The binder in this run covers a stretch of strands and neighbouring loops on a SnoaL-like domain-containing protein from Actinomycetes. Valine and tyrosine side chains offer greasy footholds there, with acidic residues and arginines around them. The binder is a nanobody that reaches this surface with its framework as well as its three CDR loops.

Target sequence: MATELTLTQTEEIRRLFALFSHVFDNGEVDALDQVFAADGAIELARTGSVFQGLDAIRKFNLSLGEHSPDHHTVDTVLSVDEDGTVRGRSRYLAILPDGSLHNGDYFDVLVHTEAGWRIAYRRSVPRYPLAGLH

Starting nanobody: EVQLVESGGGLVQAGGSLRLSCAASGSIADAIIIGWYRQAPGKQRVVVASITGSGTTTYSNSVKGRFTISRDNAKNTVYLQMNSLKPEDTAVYYCWLLDEDLRVYWGQGTQVTVSS

Predicted structure:
Amino acid sequence: MATELTLTQTEEIRRLFALFSHVFDNGEVDALDQVFAADGAIELARTGSVFQGLDAIRKFNLSLGEHSPDHHTVDTVLSVDEDGTVRGRSRYLAILPDGSLHNGDYFDVLVHTEAGWRIAYRRSVPRYPLAGLH
Amino acid sequence: EVQLVESGGGLVQAGGSLRLSCAASGSIADAIIIGWYRQAPGKQRVVVASITGSGTTTYSNSVKGRFTISRDNAKNTVYLQMNSLKPEDTAVYYCWLLDEDLRVYWGQGTQVTVSS
Repeated sequence: MATELTLTQTEEIRRLFALFSHVFDNGEVDALDQVFAADGAIELARTGSVFQGLDAIRKFNLSLGEHSPDHHTVDTVLSVDEDGTVRGRSRYLAILPDGSLHNGDYFDVLVHTEAGWRIAYRRSVPRYPLAGLH
Repeated sequence: EVQLVESGGGLVQAGGSLRLSCAASGSIADAIIIGWYRQAPGKQRVVVASITGSGTTTYSNSVKGRFTISRDNAKNTVYLQMNSLKPEDTAVYYCWLLDEDLRVYWGQGTQVTVSS
């Protein structure tokens, strides 16, 4: 039988994405283990930077300090590959402290842990504005 | 294009040990994460151990202190040493790999059965 997400699993993953914004944007770094797998990673595709592991993700989050954008994850599409791998594709809208807007895409690989679903890998791909391109 | 083949499963009494191997058909040196999942009958697969490209290891709470993951890049092989086995460890164990292109590979699994 092809594996499909149940409504409960879908709801859990969407709540996970919402929790990312609350935890990350508020600098609640001790709670990042509720969002990311312990060896999970964030990739910033524009720069190629990768922060792998909770310690690296926490340090990245803290480096933003008071200037952390607010993130709103929207338009989430969840899928399950034939081999059972769960993926997410979402749009994010980021509001910076100066009021400017940035958006982009998250390409997520999800893992199921004993504590529930977690992000194993998030590739963040900016869309607008096209910074550095004039 | 990586194939993963697990071996080393079997029947063991509680308190015993097993060592699982996962042989990859290609290089594992650039893998982002390599790990072991397990799936008990009627349950979802859950990750129990993983190791990153830099060698950092992670374990679920239920296996921490009893299981050790390791890798041998020269042999393109990942190991799971399982000590102090319990009946609750009974499951099919799968090797799993995430590569740099975000491709995911799964082995076919090896059965571990722990008798009381």

Numbering runs sequentially along each chain, without an antibody numbering scheme, and every swap is in the binder. All structures and binding effects here come from evaluating computer-built interfaces, and none is measured. Each candidate is made from the best design so far and compared with it.

## Candidate 1

Thr58 in CDR2 rests against target Ala38, and Arg103 in CDR3 grazes target Arg87. Would Thr58→Leu with Arg103→Ser help or hurt the interaction?

Prediction: Hurt, badly. No reliable bound arrangement emerges. Leucine may be too bulky beside the target loop, but either swap could be responsible.

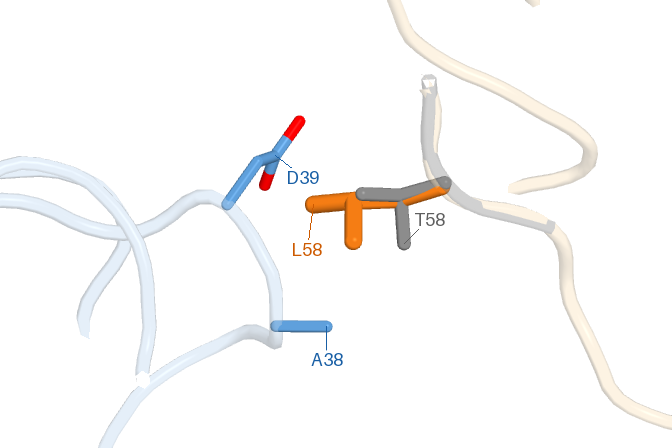
Thr58→Leu is overlaid on the earlier pose near target Ala38 and Asp39, with the old side chain gray, the new one orange and target residues blue. Each close-up shows one of several predicted models, with close polar atoms joined by dashes; the text counts only contacts that most of the models share.

## Candidate 2

Ile32 in CDR1 lies against target Tyr121 and hydrogen-bonds through its backbone to target Gln52. Thr52 in CDR2 contacts target Asp39 and Gln52. Is Ile32→Leu with Thr52→Ser a gain, a loss or neutral for binding?

Prediction: A large loss. The complex has no dependable placement. Both swaps look conservative, yet each removes a branch next to the backbone, which may matter for a close fit.

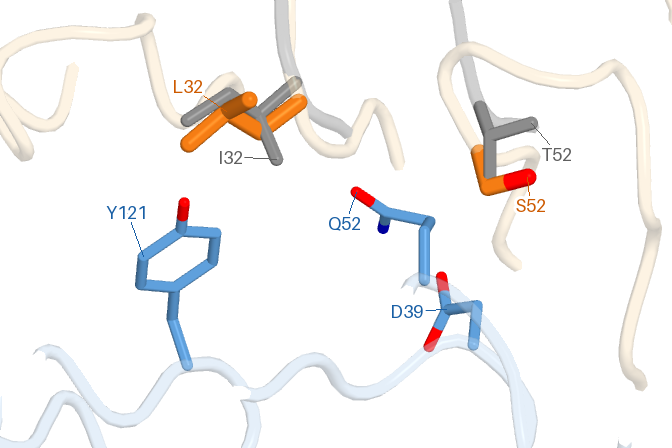
Ile32→Leu and Thr52→Ser are shown with target Asp39, Gln52 and Tyr121.

## Candidate 3

Leu98 in CDR3 sits against target Tyr121. Is Leu98→Met bad news for binding?

Prediction: Yes, binding suffers. Methionine keeps that contact and also reaches target Val109, but binder Arg45 loses its backbone hydrogen bond to target His112. The longer chain may nudge the framework out of position, so an added contact can come at a cost.

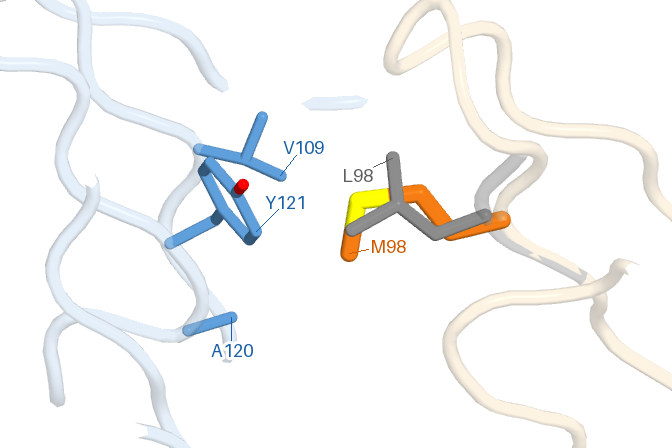
Leu98→Met is shown with target Val109, Ala120 and Tyr121.

## Candidate 4

Ser50 in CDR2 hydrogen-bonds to target Asp39. Would Ser50→Glu help or hurt?

Prediction: Hurt, severely. The binder finds no convincing pose. Glutamate probably crowds a space suited to serine, and it replaces a hydrogen-bond donor with a negative charge facing another.

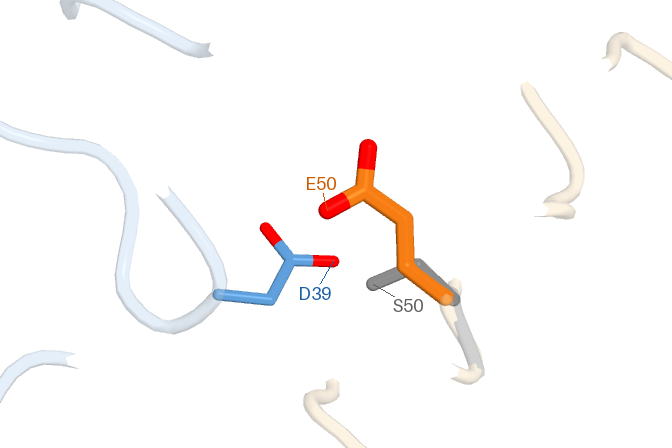
Ser50→Glu is overlaid on the earlier pose beside target Asp39.

## Candidate 5

Ile33 in CDR1 leans on target Asp39, and Trp96 in CDR3 covers target Val111. How would you label Ile33→His with Trp96→Tyr: gain, loss or neutral?

Prediction: Loss, and a large one. The docking becomes uncertain. Both replacements are more polar and differently shaped, so either could spoil the packing.

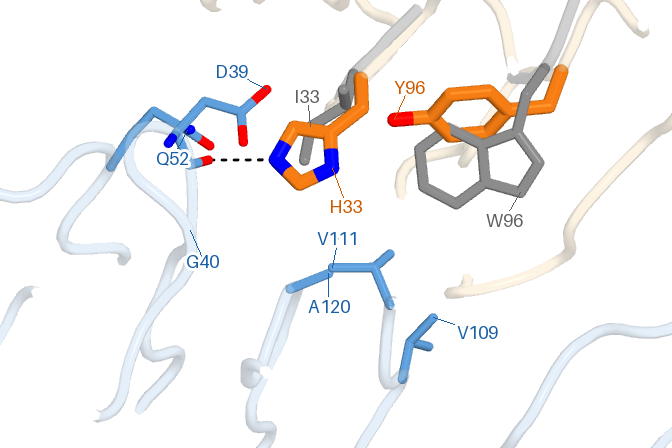
Ile33→His and Trp96→Tyr are shown among target residues including Asp39, Gln52, Val109 and Val111.

## Candidate 6

Back to Ile32, with its backbone bond to target Gln52 and its side chain on target Tyr121. Does Ile32→Val spell trouble for binding?

Prediction: No, good news: binding improves. Valine keeps both interactions, so the contacts alone do not explain the gain. It may fit more comfortably by shedding a carbon while retaining the branch next to the backbone. Val32 is carried forward.

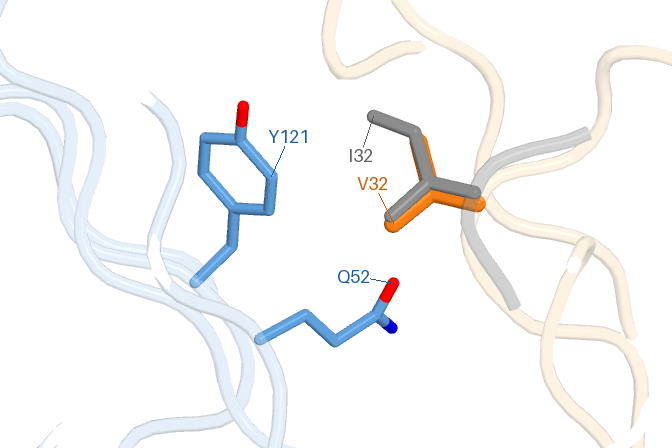
Ile32→Val is shown with target Gln52 and Tyr121.

## Candidate 7

In CDR3, the backbone of Glu100 hydrogen-bonds to target Arg123. Leu102 bonds through its backbone to target Arg87 and nestles against target Tyr121 and Arg123. Would Glu100→Ile with Leu102→Ile help or hurt?

Prediction: Neither, really. The same contacts persist, plausibly because the hydrogen bonds use the backbone and isoleucine supplies much the same greasy bulk as leucine. The pair is not kept.

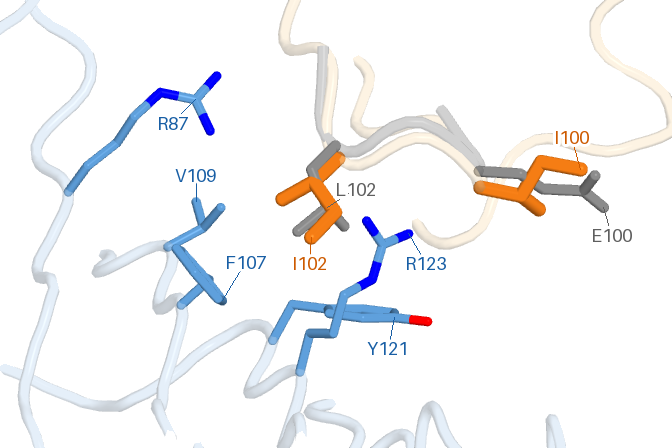
Leu102→Ile and Glu100→Ile are shown with target Arg87, Phe107, Val109, Tyr121 and Arg123.

## Candidate 8

Ile33 touches target Asp39, while Glu100 has its backbone bond to target Arg123. Gain, loss or neutral for Ile33→Arg with Glu100→Arg?

Prediction: A heavy loss. No trustworthy complex forms in the model. Arginine near an aspartate sounds attractive, but a salt bridge needs room and the right geometry, which position 33 may lack. The second arginine could also contribute.

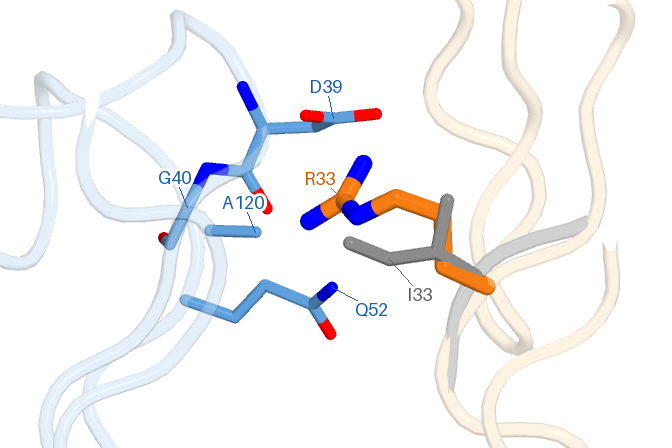
Ile33→Arg is overlaid on the earlier pose near target Asp39, Gly40, Gln52 and Ala120.

## Candidate 9

Thr57 in CDR2 has no lasting contact with the target, and Asp101 in CDR3 only brushes target Arg123. Is Thr57→Pro with Asp101→Asn bad news?

Prediction: No, binding strengthens. Neither new residue touches the target steadily, so the contacts offer no explanation. Proline might stiffen CDR2, or losing a charge might settle CDR3. Both swaps are carried forward.

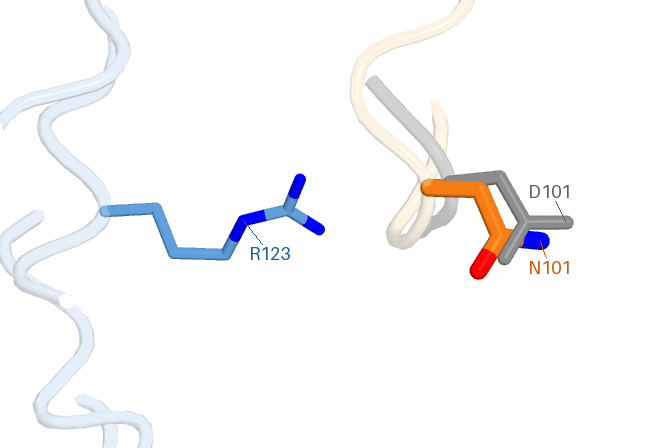
Asp101→Asn is shown near target Arg123.

## Candidate 10

Arg103 skims target Arg87, and Val104 in CDR3 presses against target Thr85. Would Arg103→Leu with Val104→Ser help or hurt?

Prediction: Hurt, greatly. Leu103 still skims the arginine, and Ser104 stays against target Thr85 and adds a hydrogen bond to it. However, binder Arg45 loses its backbone bond to target His112, and binder Val47 loses contact with target Val111. The new bond seems poor compensation for a loosened framework.

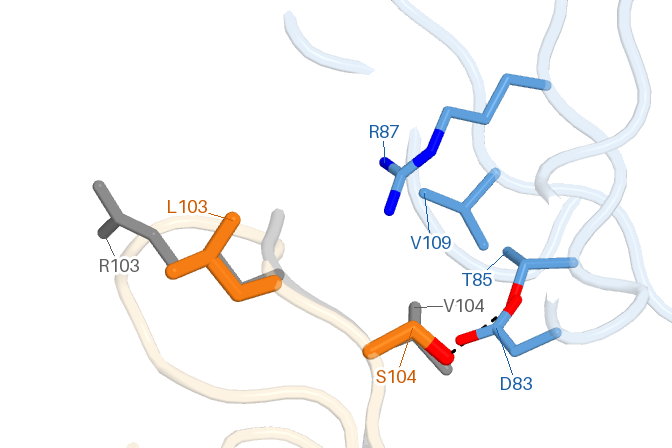
Val104→Ser and Arg103→Leu are shown with target Asp83, Thr85, Arg87 and Val109.

## Candidate 11

Val32 meets target Gln52 and Tyr121, while Glu100 now has no steady partner. Is Val32→Ala with Glu100→Asp a gain, a loss or neutral?

Prediction: Loss. Ala32 keeps both contacts, Asp100 makes a backbone bond to target Arg123, and binder Leu102 reaches target Val109, though binder Val47 leaves target Val111. These changes give no clear cause. Alanine may be too small to cover the tyrosine well, but its effect is not isolated.

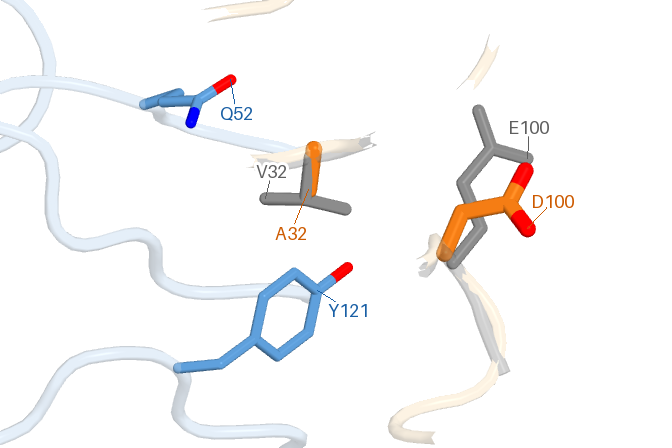
Val32→Ala and Glu100→Asp are shown with target Gln52 and Tyr121.

## Candidate 12

Glu100 still lacks a steady partner. Leu102 has its backbone bond to target Arg87 and lies on target Tyr121 and Arg123. Should we worry about Glu100→Lys with Leu102→Met?

Prediction: No, binding rises. Met102 retains those interactions and extends to target Phe107, Asp108 and Val109, while Lys100 only grazes target Glu43 and Tyr121. Binder Tyr37 gains a hydrogen bond to the backbone of target His112, although binder Val47 leaves target Val111. Flexible methionine plausibly fills this patch better, but the credit belongs to the pair, and both are carried forward.

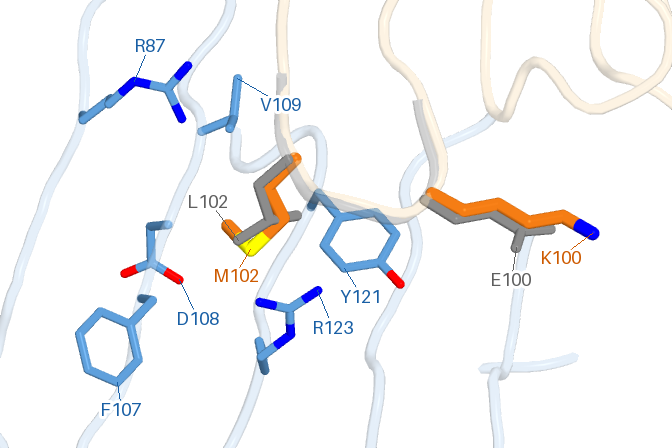
Leu102→Met and Glu100→Lys are shown with target Arg87, Phe107, Asp108, Val109, Tyr121 and Arg123.

## Candidate 13

Ser50 bonds to target Asp39, and Met102 spreads across the patch around target Val109 and Tyr121. Would Ser50→Lys with Met102→Phe help or hurt?

Prediction: Hurt, badly. No credible pose is found. Long side chains of either charge have now accompanied losses at position 50, suggesting that space is limiting. A rigid ring at 102 may also fit poorly.

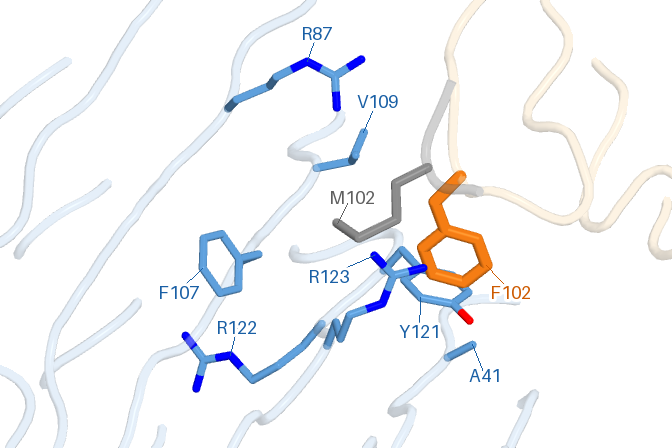
Met102→Phe is overlaid on the earlier pose among target residues including Arg87, Phe107, Val109, Tyr121 and Arg123.

## Candidate 14

Ile33 rests on target Asp39, and Leu98 on target Tyr121. Which label fits Ile33→Thr with Leu98→Pro: gain, loss or neutral?

Prediction: A large loss. The binder's placement becomes unreliable. Threonine offers less greasy surface, and proline removes a backbone hydrogen-bond donor and may distort CDR3. Either could be enough.

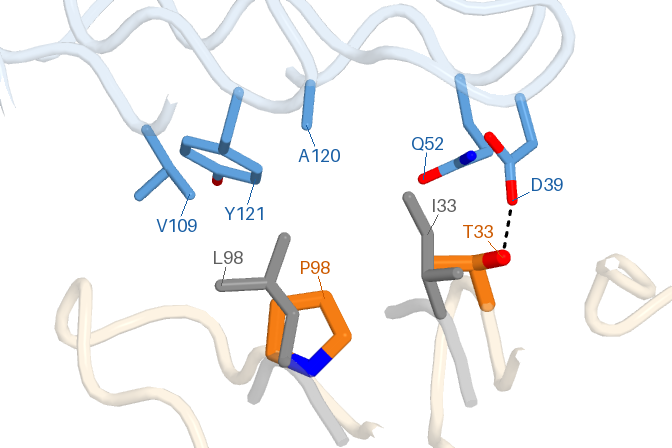
Ile33→Thr and Leu98→Pro are shown with target Asp39, Gln52, Val109, Ala120 and Tyr121.

## Candidate 15

Thr58 now only brushes target Ala38 and Asp39, while Trp96 covers target Val111. Is Thr58→Asn with Trp96→Ile bad news for binding?

Prediction: Yes, binding suffers greatly. Asn58 settles against target Ala38, but Ile96 has no steady contact, and binder Tyr37 and Arg45 lose their hydrogen bonds to target His112. The broad tryptophan ring may support this whole region, although the swaps are not tested apart.

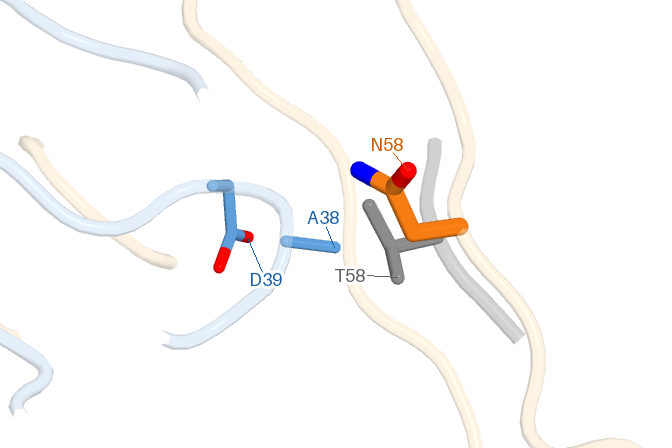
Thr58→Asn is shown with target Ala38 and Asp39.

## Candidate 16

Again Thr58 sits at the edge of target Ala38 and Asp39, and Leu98 lies on target Tyr121. Would Thr58→Asp with Leu98→Asn help or hurt?

Prediction: Hurt, severely. The model yields no dependable complex. Aspartate may repel target Asp39, while asparagine puts a polar amide where leucine offered a hydrophobic face.

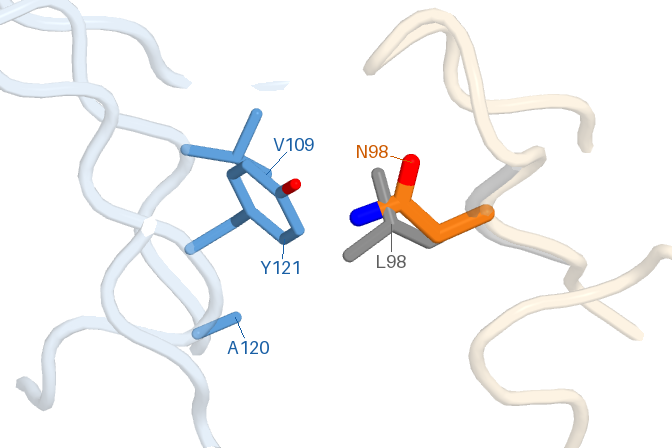
Leu98→Asn is overlaid on the earlier pose near target Val109, Ala120 and Tyr121.

## Candidate 17

Ile51 in CDR2 just reaches target Asp39, and Leu98 contacts target Tyr121. Gain, loss or neutral for Ile51→Phe with Leu98→Ile?

Prediction: A large loss. Phe51 remains marginal, and Ile98 trades target Tyr121 for target Val109. Binder Ile33, Thr52 and Thr58 gain contacts with target Ala120, Asp39 and Ala38, respectively. Yet binder Tyr37 and Arg45 lose their bonds to target His112, and binder Met102 leaves target Val109. Either swap may shift the binder away from its framework anchors.

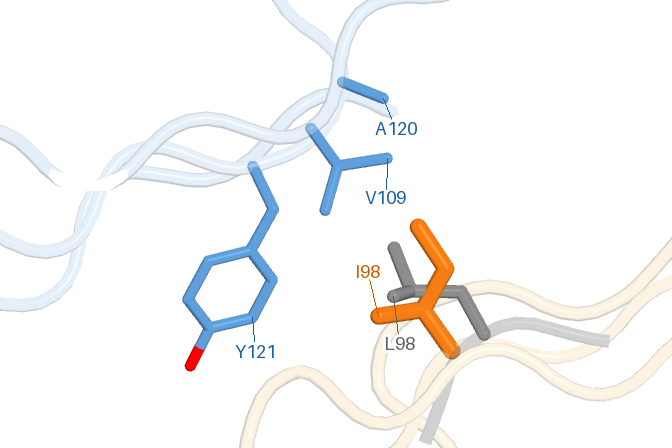
Leu98→Ile is shown with target Val109, Ala120 and Tyr121.

## What this target wants

The best design overall is candidate 12, carrying Ile32→Val, Thr57→Pro, Glu100→Lys, Asp101→Asn and Leu102→Met. Its modelled interface is confident, and it is predicted to bind far better than the starting nanobody.

Final sequence: EVQLVESGGGLVQAGGSLRLSCAASGSIADAVIIGWYRQAPGKQRVVVASITGSGTPTYSNSVKGRFTISRDNAKNTVYLQMNSLKPEDTAVYYCWLLDKNMRVYWGQGTQVTVSS

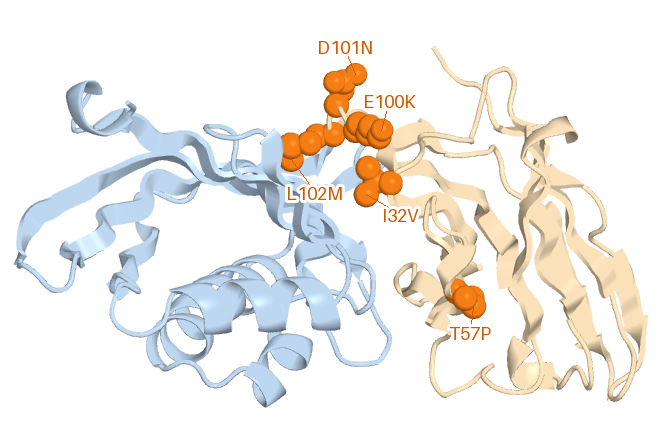
The whole final complex shows the target in pale blue and the binder in pale orange, with side chains that differ from the start as orange spheres.

The predictions favor preserving the framework's grip. Binder Tyr37, Arg45 and Val47 hydrogen-bond to target His112, binder Ser60 and Ser62 to target Glu114, and binder Trp106 to target Thr85. These positions are never swapped here, but the Arg45 bond to target His112 disappears in several weaker candidates.

Across the target's strands, the predictions favor carefully sized hydrophobic side chains: small, branched valine at binder position 32 and leucine at 98 against target Tyr121, tryptophan at 96 over target Val111, and valine at 104 on target Thr85. Flexible methionine at 102, paired with Lys100, covers the patch around target Phe107 and Val109. Near target Asp39, they favor keeping the binder's small hydrogen-bond donor Ser50, along with Ile33 and Thr58. Only the preferences at 32, 50 and 98 have support from single swaps.

The predictions argue against long, charged side chains at binder positions 33 and 50, against replacing Leu98 or Trp96, and against trading the framework's hold on target His112 for new contacts elsewhere.